The target is a Fur family transcriptional regulator from Bacillota.

Target sequence: MTQLSKYEAMIVKSGSKLTKQRKQILKVIVDHSDEHFSAETLYDLVRHIDSSIGIATVYRTLELFEKLKIVRNVKIKNDGVNYYDVIDLDEQNHFHHHLICTTCNRIIEIADELESYEAFIKEKYGFNVTDHDLTLYGTCASCQESKEC

Starting binder sequence: SPFSFEMVSENALAILDHPERHDYDQVNDMVMFLERIIENSTSFSDGQKEIFRIYLARVIALRDKIRAQQ

Backbone model:
Amino acid sequence: MTQLSKYEAMIVKSGSKLTKQRKQILKVIVDHSDEHFSAETLYDLVRHIDSSIGIATVYRTLELFEKLKIVRNVKIKNDGVNYYDVIDLDEQNHFHHHLICTTCNRIIEIADELESYEAFIKEKYGFNVTDHDLTLYGTCASCQESKEC
Amino acid sequence: SPFSFEMVSENALAILDHPERHDYDQVNDMVMFLERIIENSTSFSDGQKEIFRIYLARVIALRDKIRAQQ
């Protein structure tokens, strides 16, 4: 089963309608799965593929995908814009690993290095870790080098 | 709202001016979107929201017409 078809199955199992336009939006999201996007940037991408896709459909589809845990909202600076990235089905309980630069508000995805720590926790405490969330706040290398604070 | 007044208006009018090019799901998406931004958005003036309410009433009427034909 492809990763795209796994997301499609999630939508159908939820009782939501998998319309042609939702399929197209989903494909664009999956094809850009290593990026953060807003509703506006997603709209710009999808309208080049199908000009009949309107902003309402993009907005409603993102709301649905967030509810279904296909995408997650990523908080950055207070510009009033919501950003999203795709949730990887194979690593769903480990995908919440971000560095946030408090100077420039850049979000940096980092590798999930907590698997060995989860194994340590299981061995030491007999605790079976099912989910975790790691967000670290600090200053990125660029902001340190520029001395702009 | 992530979209400007002009973008929302153009998209609503595209549906209203060319209803034959839009299916029930697209029209319903616009209804729910307009409802949400009228209720929750702080980005639009009261006058702009009043225009959106006019669009909303017309898009609801279109949705209901399409549903009655199915």

All structures and effects on binding described here are computed predictions, and none has been measured in an assay.

The first mutant of the binder, Asp29→Phe/Arg36→Ser, is predicted to be deleterious. Both positions lie in helix 2. Asp29 originally forms salt bridges with target Arg22 and Arg60 and a hydrogen bond with target Thr57, while Arg36 pairs with target Glu63. Neither replacement is charged, and the mutant cannot be placed reliably on the target. Lost charge pairing is a likely cause, although the two changes cannot be separated. The starting design remains the template, the best design so far, on which each new mutant is built.

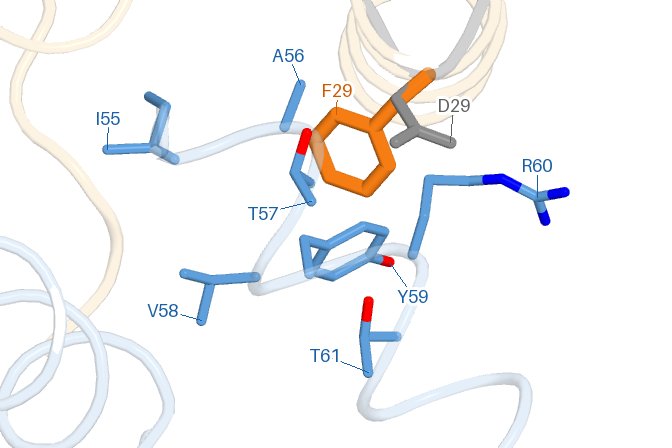
Asp29→Phe overlaid on the template's pose near target Ala56, Thr57 and Arg60, with the old side chain gray, the new one orange and target residues blue. The close-ups each come from a single predicted structure, whose polar contacts are dashed; the text counts only contacts that most of the models share.

With Asn11→Tyr/Asp29→Leu, predicted affinity decreases sharply. In the template, Asn11 of helix 1 rests against target Ile55 and hydrogen bonds to its backbone. Tyrosine may be too large for that arrangement, and leucine, though similar in size to aspartate, cannot pair with an arginine. No dependable complex emerges to test either explanation, and both changes are discarded.

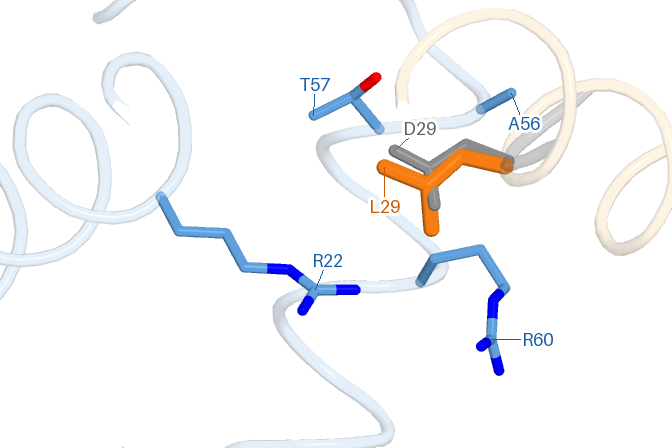
Asp29→Leu overlaid on the template's pose, with target Arg22, Ala56, Thr57 and Arg60.

The single change Gln26→Leu, in helix 2, is predicted to be neutral. Leucine keeps the contact with target Gln21 and trades a hydrogen bond to the backbone of target Ser52 for packing against target Ser52, Ile53 and Thr57. Elsewhere, binder Pro2 and Phe3 lose contacts, while Phe3, Met7 and Asp23 make new ones. The gains and losses may simply cancel, and the template keeps its glutamine.

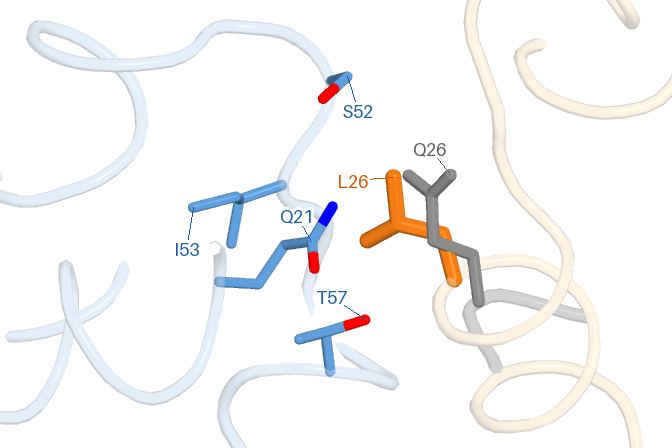
Gln26→Leu beside target Gln21, Ser52, Ile53 and Thr57.

Val8→Ile/Ser43→Glu comes out ahead in the prediction. Position 8, in helix 1, lies against target Ile55 before and after, and the larger isoleucine may fill this hydrophobic contact more fully. Loop position 43 has no lasting contact with the target in either form. Binder Pro2 also reaches target Tyr59, and binder Asp23 and Gln26 gain hydrogen bonds to target Gln21 and Ser52, respectively. Neither change can be credited alone, and both enter the template.

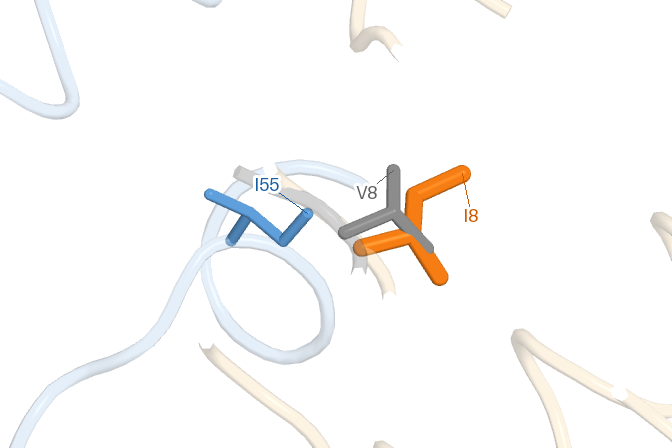
Val8→Ile next to target Ile55.

Predicted affinity increases with Phe33→Tyr in helix 2. The ring still sits against target Ala56 and Tyr59, but no longer against Ile55. The added hydroxyl makes no identified hydrogen bond to the target, so the contacts do not explain the gain. Tyr33 is carried forward.

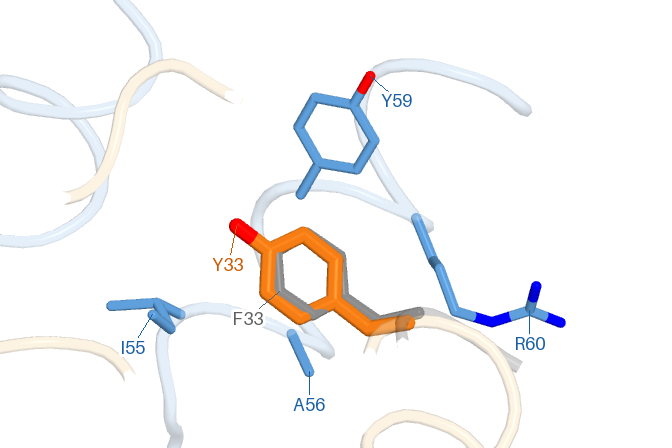
Phe33→Tyr with target Ile55, Ala56, Tyr59 and Arg60.

Asp29→Met is predicted to be strongly deleterious. The template's aspartate lies against target Ala56, Thr57 and Arg60, hydrogen bonding to the threonine and forming a salt bridge with the arginine. Methionine offers a flexible, nonpolar chain in place of the carboxylate, and the binding mode becomes uncertain. This mutant isolates position 29 and suggests that hydrophobic bulk cannot substitute for its polar interactions. Asp29 stays.

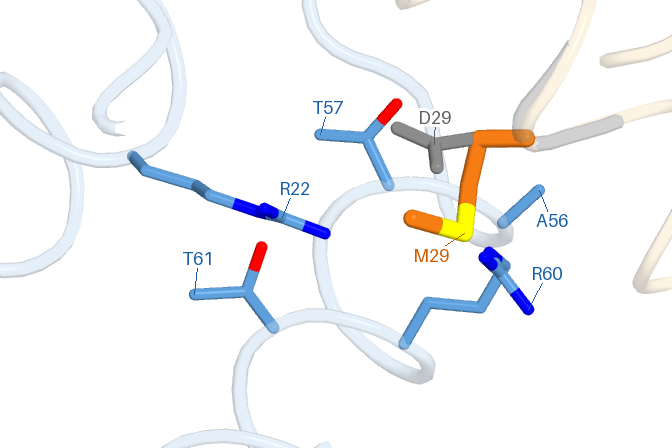
Asp29→Met superimposed on the template's pose, among target Arg22, Ala56, Thr57, Arg60 and Thr61.

The mutant Glu35→Lys/Phe44→Tyr is predicted to be beneficial and becomes the template. Neither position 35, in helix 2, nor position 44, in the following loop, makes a persistent target contact before or after. An effect on the binder's own fold or overall charge is possible, but the interface offers no direct explanation.

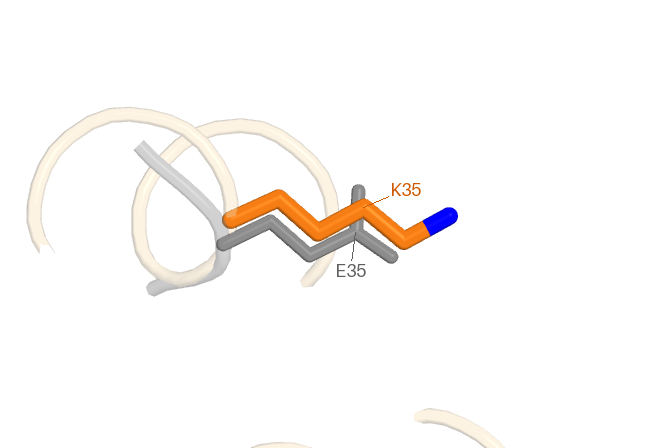
Glu35→Lys, with no target residue near enough to be drawn.

His22→Tyr/Gln26→Ala comes out behind in the prediction. At loop position 22, tyrosine settles against target Ser52, which histidine only grazes. Alanine at position 26, however, gives up glutamine's packing against target Gln21 and its hydrogen bonding to Ser52, leaving a faint contact with target Thr57. The bond from binder Asp23 to target Gln21 also disappears. The lost polar network probably outweighs the new packing, and neither change is kept.

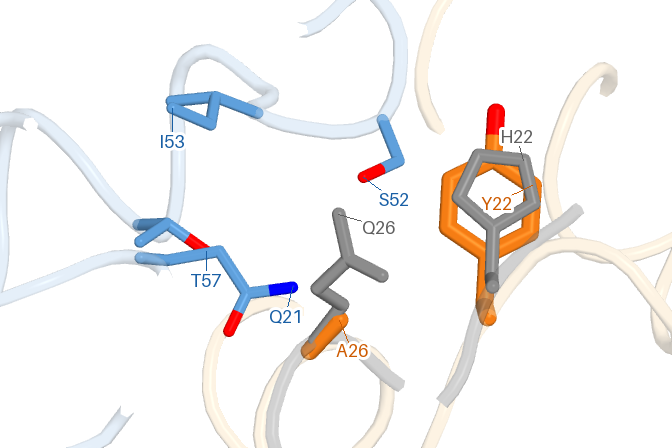
His22→Tyr/Gln26→Ala with target Gln21, Ser52, Ile53 and Thr57.

Phe5→Tyr leaves predicted affinity essentially unchanged. Neither ring at this helix 1 position engages the target consistently, which fits the small consequence of adding a hydroxyl. The template retains Phe5.

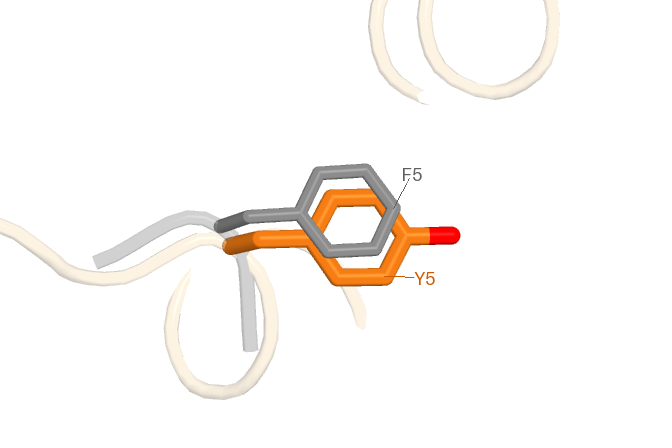
Phe5→Tyr, with no target residue close enough to show.

For Phe3→Ile/Tyr33→Lys, predicted affinity decreases greatly. In the template, Phe3 of the N-terminal loop lies against target Ala39, Glu40 and Ile55, and Tyr33 covers target Ala56 and Tyr59. The mutant has no well-defined position on the target. Removing both aromatic rings plausibly costs too much packing surface, though the share of each is unknown. The template is unchanged.

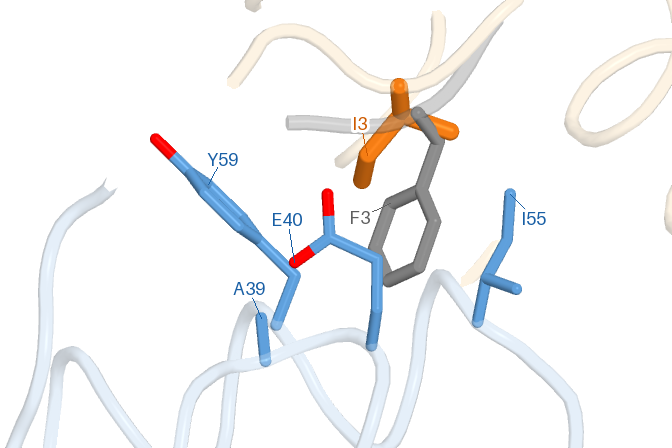
Phe3→Ile overlaid on the template's pose, with target Ala39, Glu40, Ile55 and Tyr59.

Asp25→Ser/Gln26→Leu comes out far behind in the prediction and is set aside. Asp25, in helix 2, normally contacts target Lys17 and Thr19 and forms a salt bridge with the lysine, which serine cannot do. The mutant's own contacts are unresolved. The earlier neutrality of Gln26→Leu casts suspicion on Asp25→Ser, but Gln26 has since gained hydrogen bonding to target Ser52, so replacing it may now cost more.

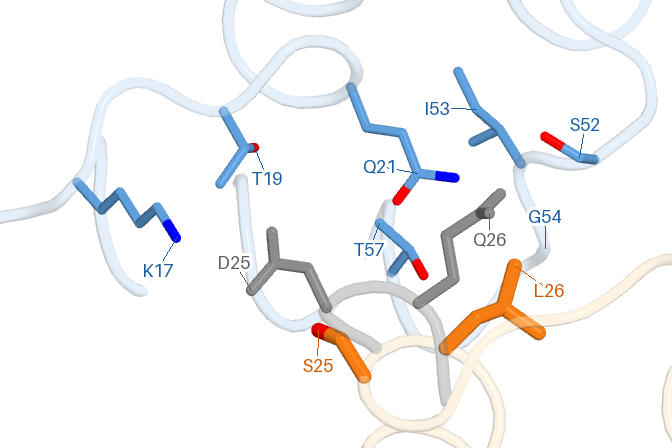
Asp25→Ser/Gln26→Leu near target Lys17, Thr19, Gln21 and Ser52.

With Tyr24→Glu/Asp46→Glu, predicted affinity increases. Position 24 is in helix 2 and position 46 in helix 3, and neither holds a stable target contact in either design. Glutamate generally suits a helix better than aspartate, and the added negative charge might complement the basic residues at the target site, but the contacts establish neither idea. Both changes join the template.

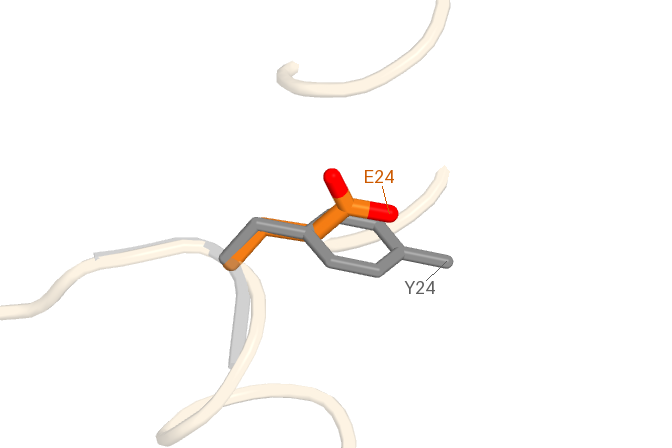
Tyr24→Glu, with no target residue within drawing range.

Phe3→Trp/Asp25→Tyr is predicted to be highly deleterious. Phe3 in this template touches target Ala39, Glu40, Ile55 and Tyr59, whereas tryptophan keeps only Ala39 and Ile55. Binder Tyr25 still meets target Thr19, but the salt bridge to target Lys17 is gone. The binder also shifts, separating its Pro2 from target Tyr59 and its Met7 from target Tyr43. Excess bulk and the missing charge may both contribute, and the mutant is dropped.

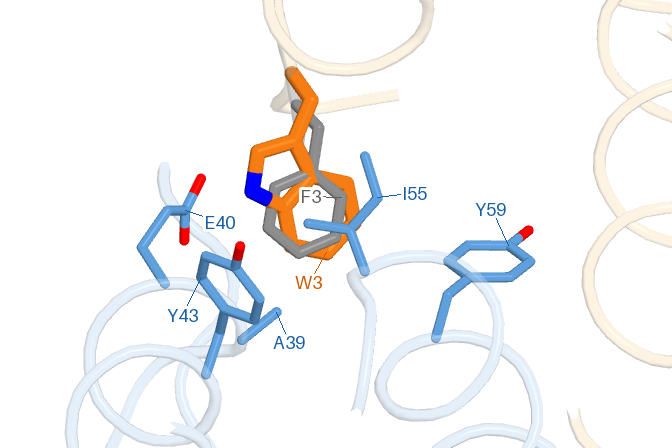
Phe3→Trp among target Ala39, Glu40, Tyr43, Ile55 and Tyr59.

Predicted affinity decreases steeply with Phe3→Leu/Asp29→Asn, and the template stands. Leucine is hydrophobic but lacks the broad face of the ring, while asparagine retains aspartate's shape without the charge that pairs with target Arg60. No convincing bound arrangement is found. Either loss could be responsible, although the result agrees with the other replacements of Asp29.

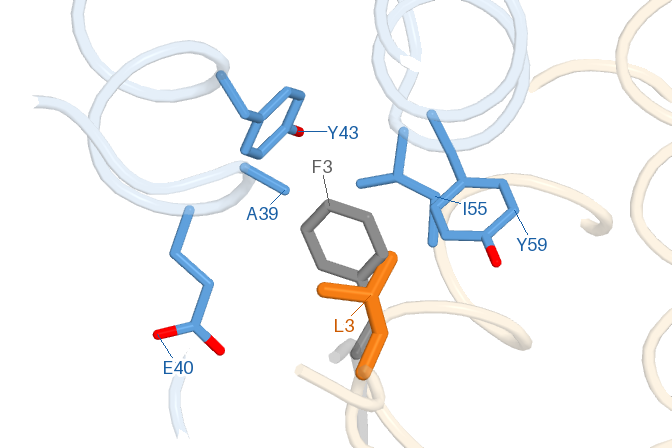
Phe3→Leu from Phe3→Leu/Asp29→Asn, overlaid on the template's pose with target Ala39, Glu40, Tyr43, Ile55 and Tyr59.

The mutant Phe3→Leu/Asp25→Glu falls far behind in the prediction and is not adopted. Its placement on the target is again uncertain. Glutamate preserves the charge facing target Lys17, so charge alone is evidently insufficient here. The longer side chain may misalign the salt bridge, the loss of the Phe3 ring may dominate, or both may matter.

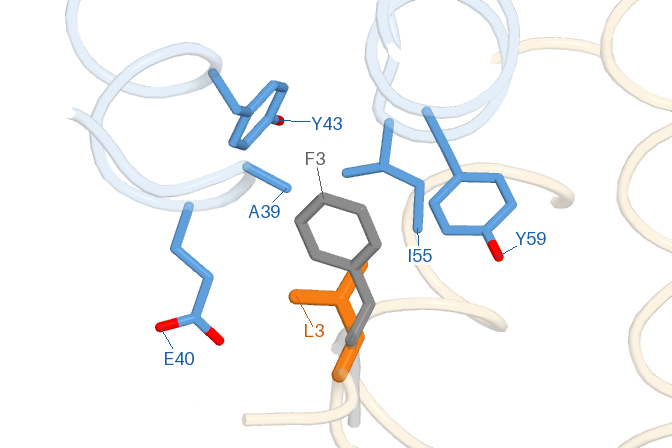
Phe3→Leu from Phe3→Leu/Asp25→Glu, overlaid on the template's pose with target Ala39, Glu40, Tyr43, Ile55 and Tyr59.

Phe3→Ile/Tyr33→Val brings a large decrease in predicted affinity and is rejected. Isoleucine keeps target Ile55 and Tyr59 but no longer reaches Ala39 or Glu40, and valine keeps target Ala56 while exchanging Tyr59 for Arg60. Binder Ser1 and Asn11 gain hydrogen bonds to target Gly80 and Tyr43, and binder Met7 meets target Glu40. Against this, binder Pro2, Ile8 and Asp25 lose their packing with target Tyr59, Ile55 and Lys17, respectively. The new contacts apparently cannot compensate for those lost along with the two rings.

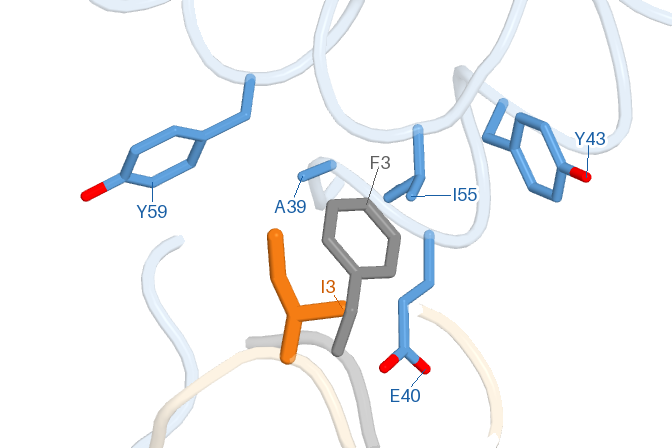
Phe3→Ile with target Ala39, Glu40, Tyr43, Ile55 and Tyr59.

The best design overall carries Val8→Ile/Tyr24→Glu/Phe33→Tyr/Glu35→Lys/Ser43→Glu/Phe44→Tyr/Asp46→Glu. It comes out far ahead of the starting binder in the prediction, and its interface is modelled with confidence.

Final binder sequence: SPFSFEMISENALAILDHPERHDEDQVNDMVMYLKRIIENSTEYSEGQKEIFRIYLARVIALRDKIRAQQ

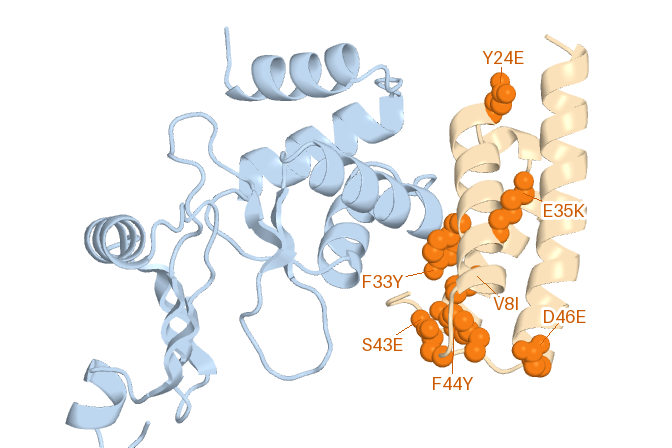
The whole final complex, with the target pale blue, the binder pale orange and the side chains that differ from the start as orange spheres.

Against this target, the predictions favor a binder whose helix 2 supplies complementary charges: Asp29 for target Arg60 and Thr57, Asp25 for target Lys17, and Arg36 for target Glu63. The evidence is firmest for Asp29, since the other two are altered only alongside a second change. Nearby, binder Asp23 and Gln26 hydrogen bond to target Gln21 and Ser52. Leucine is tolerated at position 26 in the starting design, but offers no predicted advantage.

The predictions also favor hydrophobic cover around target Ile55, Ala56 and Tyr59. The binder provides it with phenylalanine at position 3 and tyrosine at position 33, supported by Pro2, Met7, Ile8 and Met30, while Asn11 bonds to the target backbone. Every mutant that replaces Phe3, Asp25 or Asp29, or removes the ring at position 33, is predicted to bind less well, even with conservative substitutions, so these changes are best avoided, although most are seen only in pairs. The predicted gains come from mutants that preserve this core, with small enlargements at positions 8 and 33 and changes outside the interface whose contribution remains unexplained.